Nanobody design against TsaE

The target was the tRNA threonylcarbamoyladenosine biosynthesis protein TsaE from Gemmatimonadota.

Target sequence: MTEGELRDWGRRFGRSAHAPLLVTIAGELGAGKTTLVQALCAGYGVTEEVTSPTFALVHEYQAPRSPVHHLDLYRLERPDQLDEIGWDELVSARAVVLVEWPERAGDRLPAGHVTLSLQHLPDDPGRRLLYAGWHP

Starting nanobody, numbered sequentially along the chain: QVQLVESGGGLVQPGRSLRLSCAASGYSIRNYILAWYRQAPGKQRELVASISSGGSANYADSVKGRFTISRDNGKNTVYLQMNSLKPEDTAVYYCNVRFSRYWGQGTQVTVSS

Backbone model:
Amino acid sequence: MTEGELRDWGRRFGRSAHAPLLVTIAGELGAGKTTLVQALCAGYGVTEEVTSPTFALVHEYQAPRSPVHHLDLYRLERPDQLDEIGWDELVSARAVVLVEWPERAGDRLPAGHVTLSLQHLPDDPGRRLLYAGWHP
Amino acid sequence: QVQLVESGGGLVQPGRSLRLSCAASGYSIRNYILAWYRQAPGKQRELVASISSGGSANYADSVKGRFTISRDNGKNTVYLQMNSLKPEDTAVYYCNVRFSRYWGQGTQVTVSS
Repeated sequence: MTEGELRDWGRRFGRSAHAPLLVTIAGELGAGKTTLVQALCAGYGVTEEVTSPTFALVHEYQAPRSPVHHLDLYRLERPDQLDEIGWDELVSARAVVLVEWPERAGDRLPAGHVTLSLQHLPDDPGRRLLYAGWHP
Repeated sequence: QVQLVESGGGLVQPGRSLRLSCAASGYSIRNYILAWYRQAPGKQRELVASISSGGSANYADSVKGRFTISRDNGKNTVYLQMNSLKPEDTAVYYCNVRFSRYWGQGTQVTVSS
């Protein structure tokens, strides 16, 4: 996928999404996770600027069908720190919940979520592989 | 680092009003859920009011109709308008960014004749 194809995919996914929904987005730094989140949010009806959280772990965006909660767990040091931010309430909310760096959560991710993973193509720096799946 | 600084507390007579302010610095409050909590001596901290990023407010039953939470994203500030104050409203009031570890230092409100 090129960047343009990734944005198109993200918008289509966002248009079809319904709350409650938990989506994890994995990949290395620079793999395009925030670009995919921005496209997904745009497809879901978010009109405000979508950026990675910088001081709190959670941003909230408004959209017609539900709010969107956007987490970036990059700076999470231990999974038990999730209790301090009310993780169980957040991931069960009647919302679309988007989690970057989901591996930092360890086994704290609830069952029944969409898994998205972005990987670089070694032979084509302008392209990415997107894997999409369901975690029961 | 986000800093939250509450102000506007004080000693007032029952039936009077106070307006609390919580000024945030470091980052914009635009995309965050903000809340006011209070804690009276010997009691657990309790949620008083919250306001979503889109401006929707929720209130504890004990303050509904008397308190109003609001936000001004341009001033990076959240407010609590407290009307018809009662002695049982006496507490330290804290500002909080929901789903985070960020809390203000608190401001004392004392309602007494």

All structures and changes in binding were predicted, not measured.

In round 1, the binder's Asn31→Lys/Ser53→Thr change increased its predicted affinity. In CDR1, Lys31 traded a hydrogen bond to target Glu48 for one to the backbone of Glu49, keeping the packing on His59 and Tyr61 and the backbone pairing with Glu60. In CDR2, Thr53 still bonded to target Glu60 and Gln62, though it lost a bond to the Glu60 backbone. A positive charge may suit this acidic patch, but neither change was tested alone. The variant became the parent.

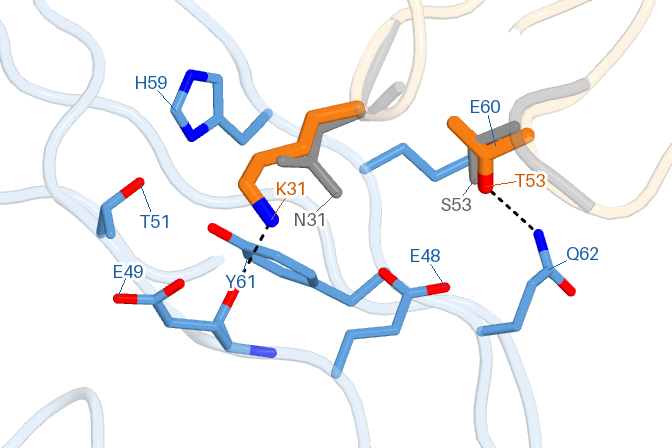
Asn31→Lys/Ser53→Thr near target Glu48, Glu49 and His59 to Gln62, with old side chains gray, new ones orange and target residues blue. Dashes in these pictures mark polar contacts in a single prediction; the text goes by what most predictions agree on, which may be fewer bonds.

In round 2, Tyr27→Gly/Phe99→Thr greatly weakened predicted binding, and no reliable pose emerged. In the parent, Tyr27 of CDR1 rested on target Phe55, while Phe99 of CDR3 lay against Val58, Gly86, Glu89 and Leu90. Removing both rings probably gave up too much hydrophobic contact.

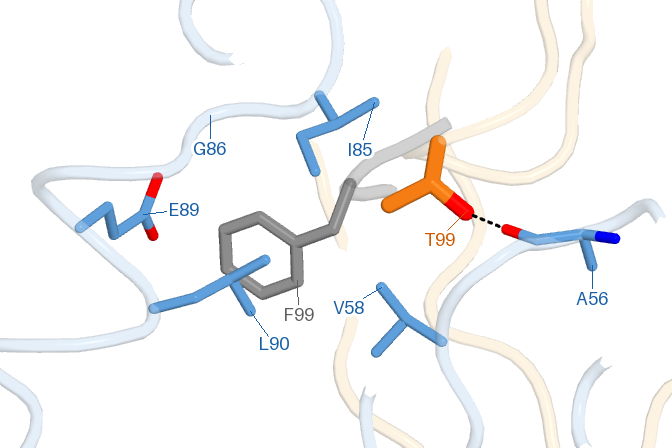
Phe99→Thr among target Val58, Gly86, Glu89 and Leu90.

Round 3's variant, Ser52→Lys/Gly54→Gln, was modelled as a severely compromised binder and could not be placed with confidence. Both original CDR2 residues had only grazed the target, Ser52 at Glu60 and Gln62, and Gly54 at Gln62. Longer side chains may have crowded the loop against this strand.

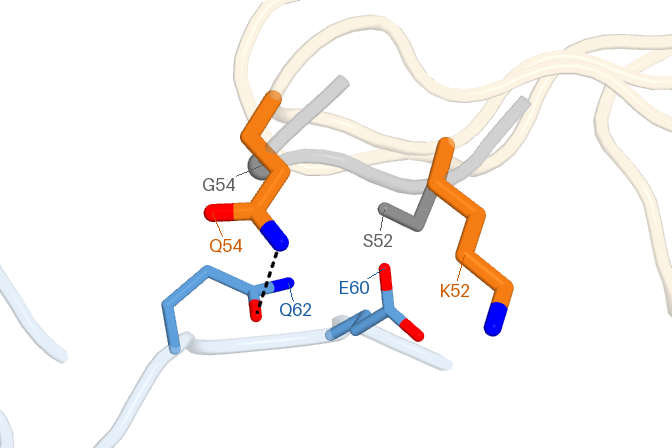
Ser52→Lys/Gly54→Gln beside target Glu60 and Gln62.

All told, the Arg101→Lys variant of round 4 was predicted to bind about as well as the parent. Arg101 in CDR3 had formed a salt bridge with Glu84 on a target helix, whereas lysine only brushed Glu84 and Ile85. The bridge therefore seemed to add little, at least while a positive charge remained nearby. Arg101 was retained.

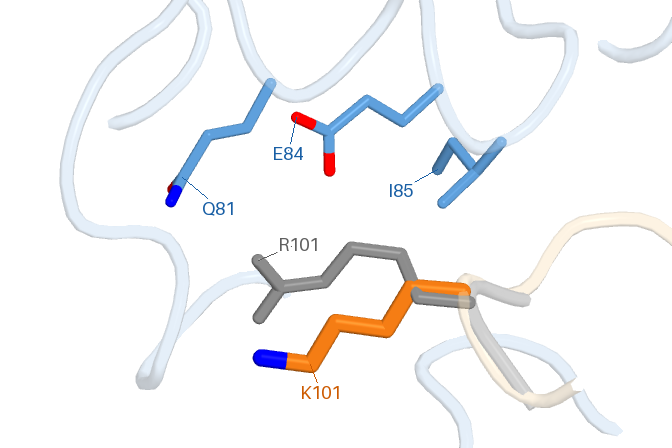
Arg101→Lys near target Gln81, Glu84 and Ile85.

Round 5's Tyr27→Lys/Ser100→Leu variant probably bound far less strongly, judging by the prediction, which left its pose uncertain. Lysine removed the ring that had met target Phe55. Leucine added bulk in CDR3, where Ser100 had lightly touched target Ala56, Glu84 and Ile85. Either could have been responsible.

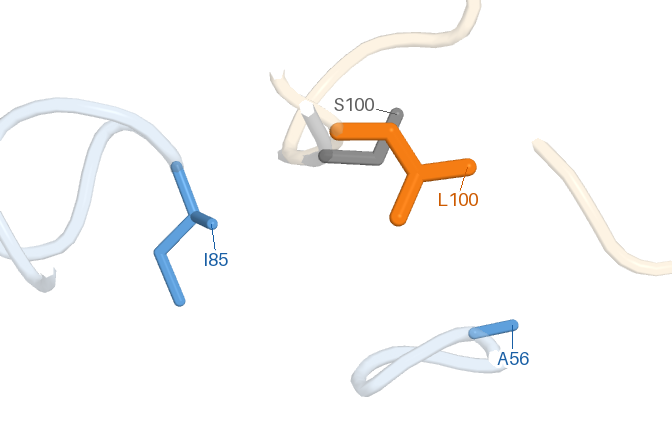
Ser100→Leu near target Ala56 and Ile85.

The Ile33→Thr variant of round 6 was expected to bind less tightly than the parent. Threonine replaced this CDR1 residue's packing on target Glu60 with a hydrogen bond. Elsewhere, binder Tyr32 and Tyr102 picked up target Leu57, but Val2 and Tyr27 lost Phe55, and Lys31 lost Tyr61. The new polar contact apparently did not make up for the lost packing.

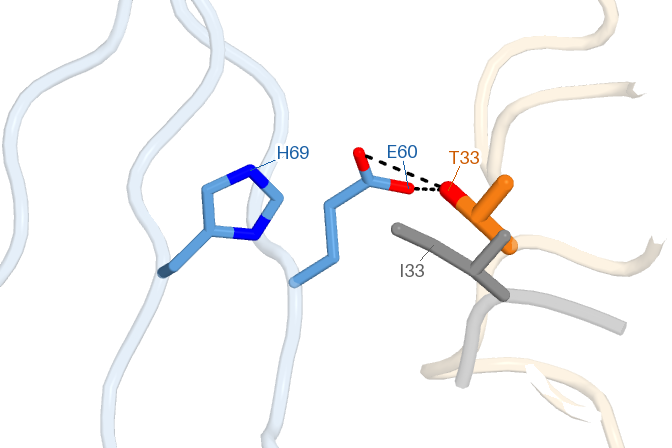
Ile33→Thr beside target Glu60 and His69.

In round 7, the Lys31→Arg/Gly54→Gln change sharply decreased predicted affinity and gave no dependable pose. Arginine kept the charge of Lys31, which had reached the backbone of target Glu49, but had a broader tip. Glutamine again filled the space near target Gln62. Since it had also featured in round 3, the loss could not be pinned on arginine.

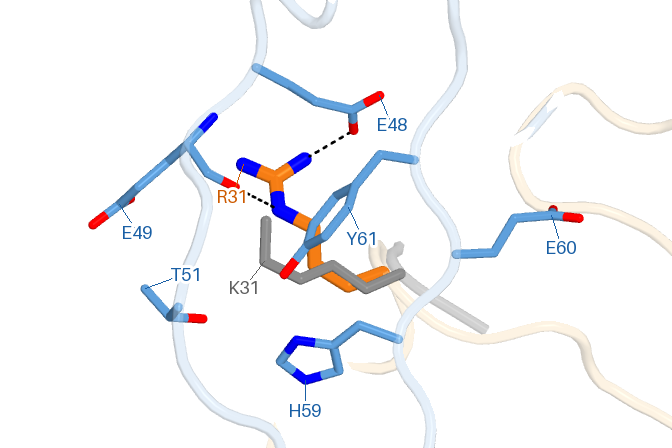
Lys31→Arg near target Glu48, Glu49 and His59 to Tyr61.

In round 8, Lys31→Gly/Ser100→Thr weakened computed binding by a wide margin, with no settled pose. Glycine removed the side chain that had lain along target His59 and Tyr61, and may have loosened the backbone pairing with Glu60. Threonine added a branch at the binder's lightly engaged position 100. Their effects were not separated.

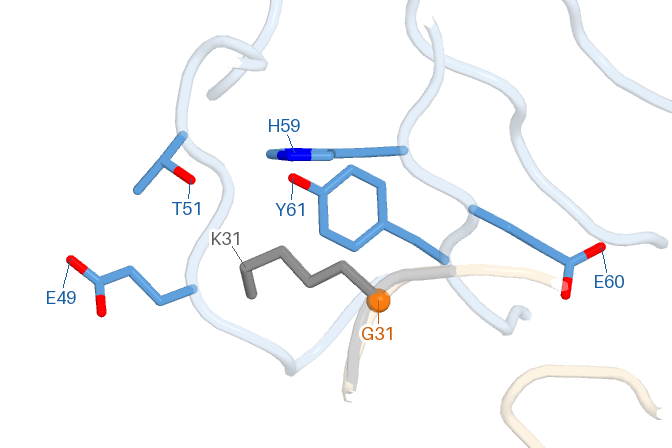
Lys31→Gly laid onto the parent's pose, near target Glu49 and His59 to Tyr61.

Round 9's variant, Tyr27→Phe/Gly54→Val, behaved in the predictions as a much poorer binder. Phe27 still sat on target Phe55, and Val54 packed on Gln62, which glycine had hardly reached, so the contacts did not explain the loss. One possibility was that branched valine strained the CDR2 turn.

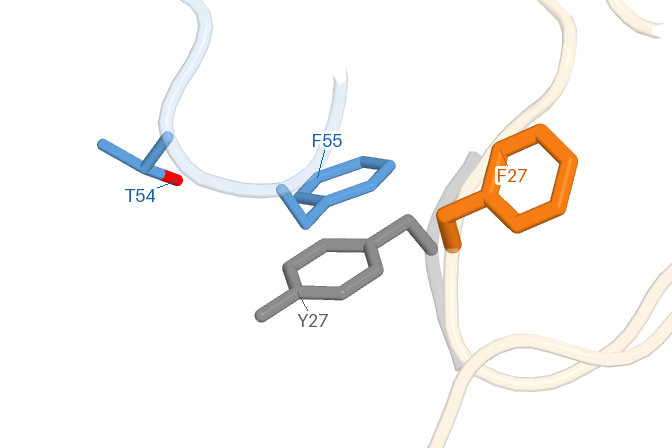
Tyr27→Phe beside target Thr54 and Phe55.

Overall, the Ile33→Phe variant of round 10 was computed to bind far more weakly, and its placement was unreliable. Isoleucine had packed on target Glu60, where a rigid ring may not have fitted. Together with round 6, this suggested a need for a medium-sized aliphatic side chain.

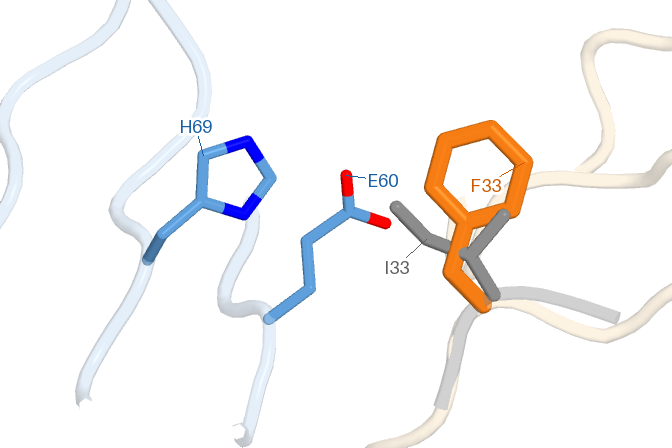
Ile33→Phe beside target Glu60 and His69.

Round 11's Arg98→Lys variant probably bound more strongly, according to the prediction. Both side chains formed a salt bridge from CDR3 to Glu89 on a target helix, so the contacts offered no clear reason. The slimmer lysine may simply have fitted the pairing better. This variant became the parent.

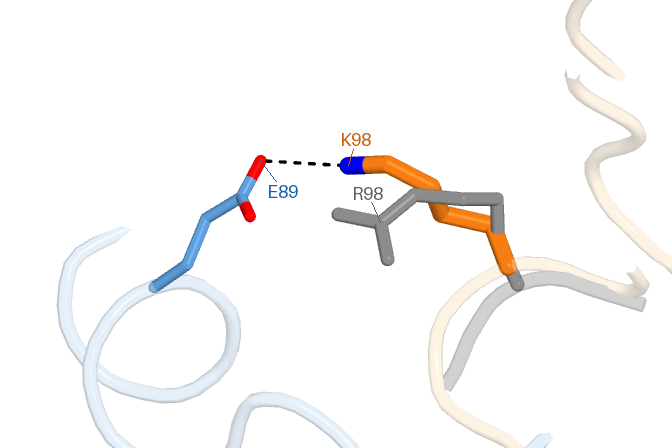
Arg98→Lys facing target Glu89.

The Lys98→Ile/Ser100→Thr variant of round 12 was expected to bind much less tightly than the parent, and its pose was unresolved. Isoleucine could not form the salt bridge to target Glu89, a plausible cause. However, threonine at binder position 100, near target Ala56, Glu84 and Ile85, had also accompanied the loss in round 8.

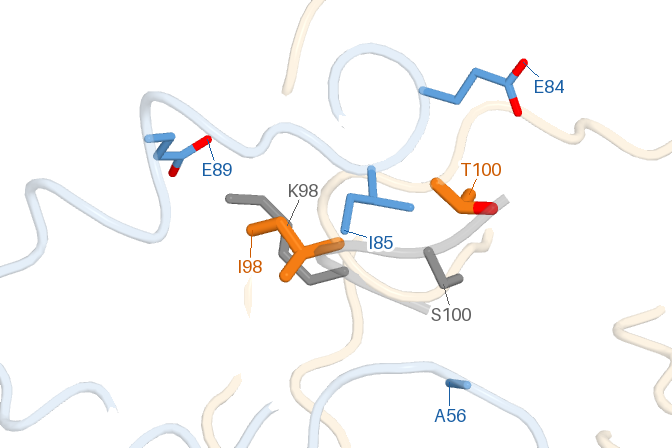
Lys98→Ile/Ser100→Thr laid onto the parent's pose, near target Ala56, Glu84, Ile85 and Glu89.

In round 13, the Gly54→Gln change alone greatly decreased predicted affinity. Glutamine packed on target Gln62 more fully than glycine had, so the cost may have lain in the shape of the binder's loop. This change might have been enough to account for rounds 3 and 7, leaving its partners there unjudged.

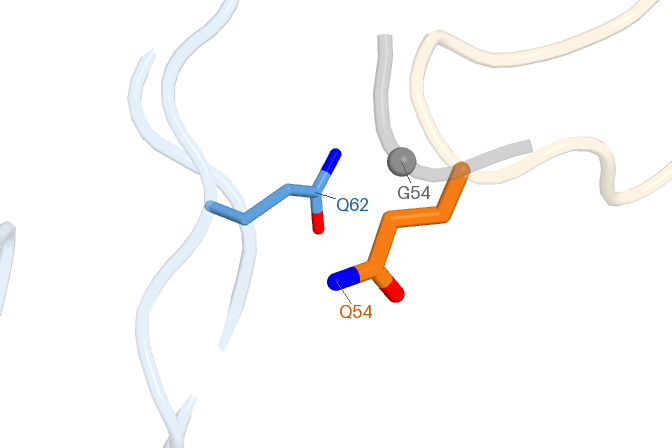
Gly54→Gln beside target Gln62.

In round 14, Tyr32→Ser/Ser100→Lys severely weakened predicted binding and produced no trustworthy pose. Tyr32 in CDR1 had packed on target Ala56, Val58 and His59 and hydrogen-bonded to His59, a surface that serine was probably too small to cover. Lysine was also another enlargement of binder Ser100, close to target Ala56 and Ile85.

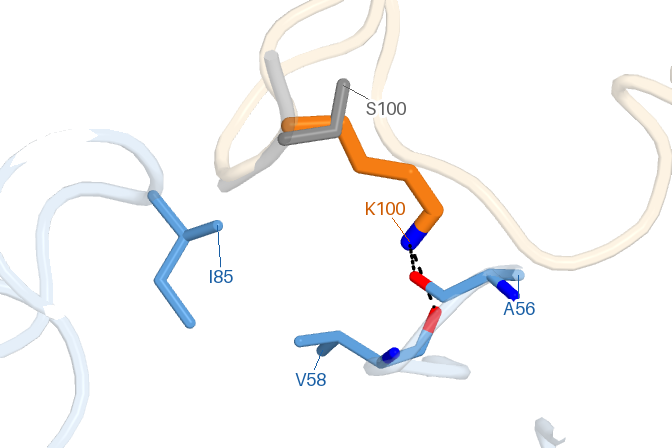
Ser100→Lys near target Ala56, Val58 and Ile85.

Round 15's variant, Ile33→Glu/Tyr102→Lys, was modelled as a badly compromised binder with no well-defined pose. Glu33 would have brought a negative charge up against target Glu60. Lys102 removed a CDR3 tyrosine that had packed on target Phe55 and Ala56 and bonded to the Phe55 backbone. Both repulsion and lost packing could have contributed.

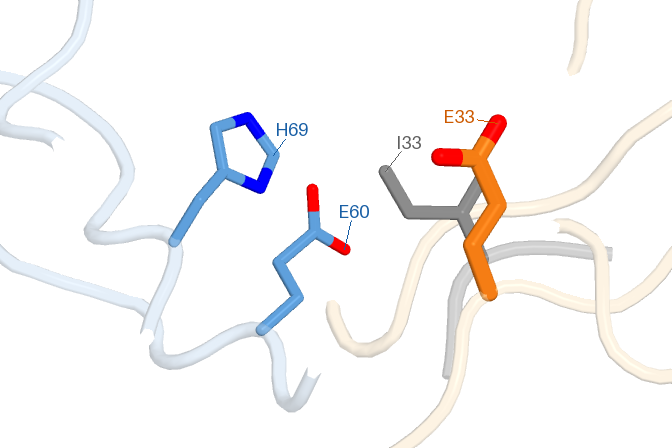
Ile33→Glu beside target Glu60 and His69.

All told, the Tyr32→Leu/Gly54→Asn variant of round 16 was predicted to bind far more strongly. Leu32 gave up the tyrosine's hydrogen bond and only skimmed target Leu57, Val58 and His59, while Asn54 packed on Gln62. Around them, binder Tyr27 gained packing on Leu57 and a hydrogen bond to His59, framework Val2 moved from Phe55 to Leu57, and Tyr102 lost Ala56. The smaller leucine may have let the target loop settle differently against the binder. Asparagine adopts glycine-like turn conformations more readily than glutamine or valine, which could explain why it was tolerated. Neither change was isolated, and both passed into the new parent.

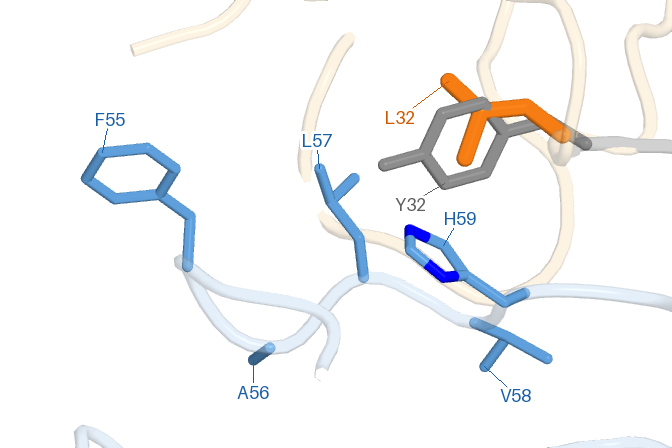
Tyr32→Leu beside the target segment from Phe55 to His59.

Round 17's Tyr27→Phe/Tyr102→Pro variant probably bound far less strongly, going by the model. Phe27 kept target Phe55 but lost Leu57 and His59, having no hydroxyl to bond with the histidine. Pro102 made no lasting contact, where tyrosine had held Phe55 and Leu57. Binder Val2 and Val97 also left Leu57. Although Val2 regained Phe55 and Phe99 touched Gly86, the cluster around Leu57 had come apart, a likely source of the loss.

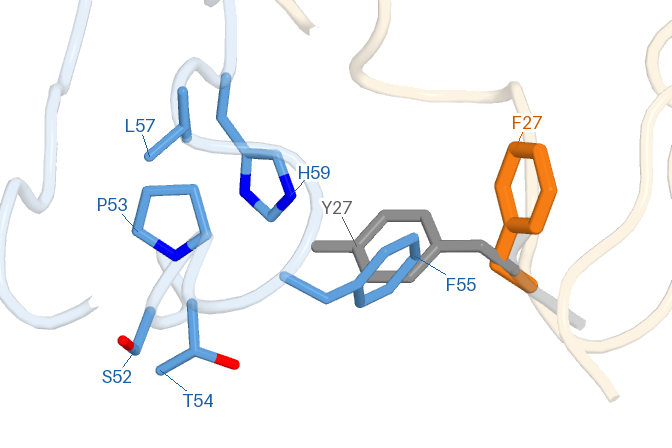
Tyr27→Phe near target Phe55, Leu57 and His59.

The Phe99→Arg/Tyr102→Met variant of round 18 was expected to bind much less tightly than the parent. Arg99 kept the packing on target Val58 and Leu90, and added Ile85, a salt bridge to Glu89 and hydrogen bonds to the Ile85 and Gly86 backbone. Met102 retained Leu57 but lost both the packing and the hydrogen bond at Phe55. Binder Val2 and Val97 lost Leu57, and Tyr27 no longer packed on His59. The added polar contacts apparently could not offset the loss of two aromatic side chains.

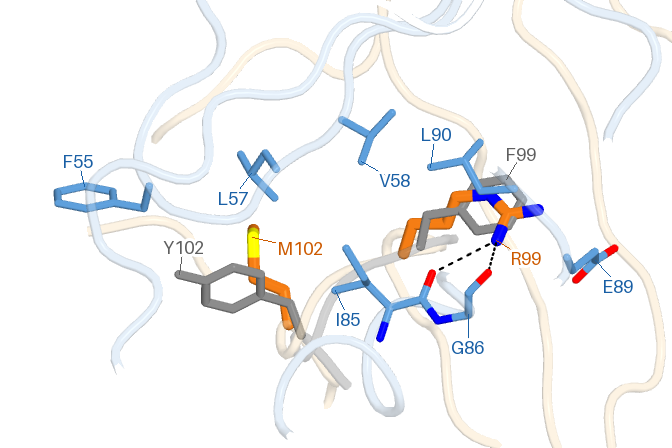
Phe99→Arg/Tyr102→Met among target Phe55, Leu57, Val58, Ile85, Gly86, Glu89 and Leu90.

The best design was the round 16 variant, carrying Asn31→Lys/Tyr32→Leu/Ser53→Thr/Gly54→Asn/Arg98→Lys. It had a confidently modelled interface and was predicted to bind far better than the starting nanobody.

Final sequence: QVQLVESGGGLVQPGRSLRLSCAASGYSIRKLILAWYRQAPGKQRELVASISTNGSANYADSVKGRFTISRDNGKNTVYLQMNSLKPEDTAVYYCNVKFSRYWGQGTQVTVSS

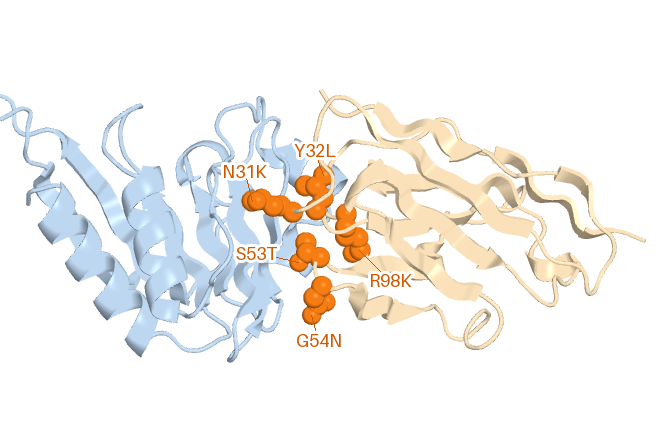
The final complex, with the target pale blue, the binder pale orange and side chains that differ from the start as orange spheres.

Taken together, the predictions favored a binder that covered the target's Phe55 to Val58 loop with aromatic and aliphatic side chains. Binder Tyr27 and Tyr102 supplied both packing and hydrogen bonds, Val2 and Val97 closed around target Leu57, and Phe99 spanned Val58 and Leu90. Leucine at binder position 32 suited this arrangement, at least when paired with Asn54. Along the target's His59 to Gln62 strand, the favored binder residues were Lys31 with its backbone pairing, a medium aliphatic Ile33, a small hydrogen-bonding Thr53, and asparagine or glycine at 54. Target Glu89 was best met by Lys98, while either arginine or lysine served at binder position 101 near Glu84.

The clearest things to avoid in the binder were glutamine at 54 and phenylalanine or threonine at 33. The predictions also disfavored every variant that enlarged Ser100 or replaced Tyr27, Phe99 or Tyr102, though these were only tested in pairs. New polar contacts were not favored when they came at the expense of packing.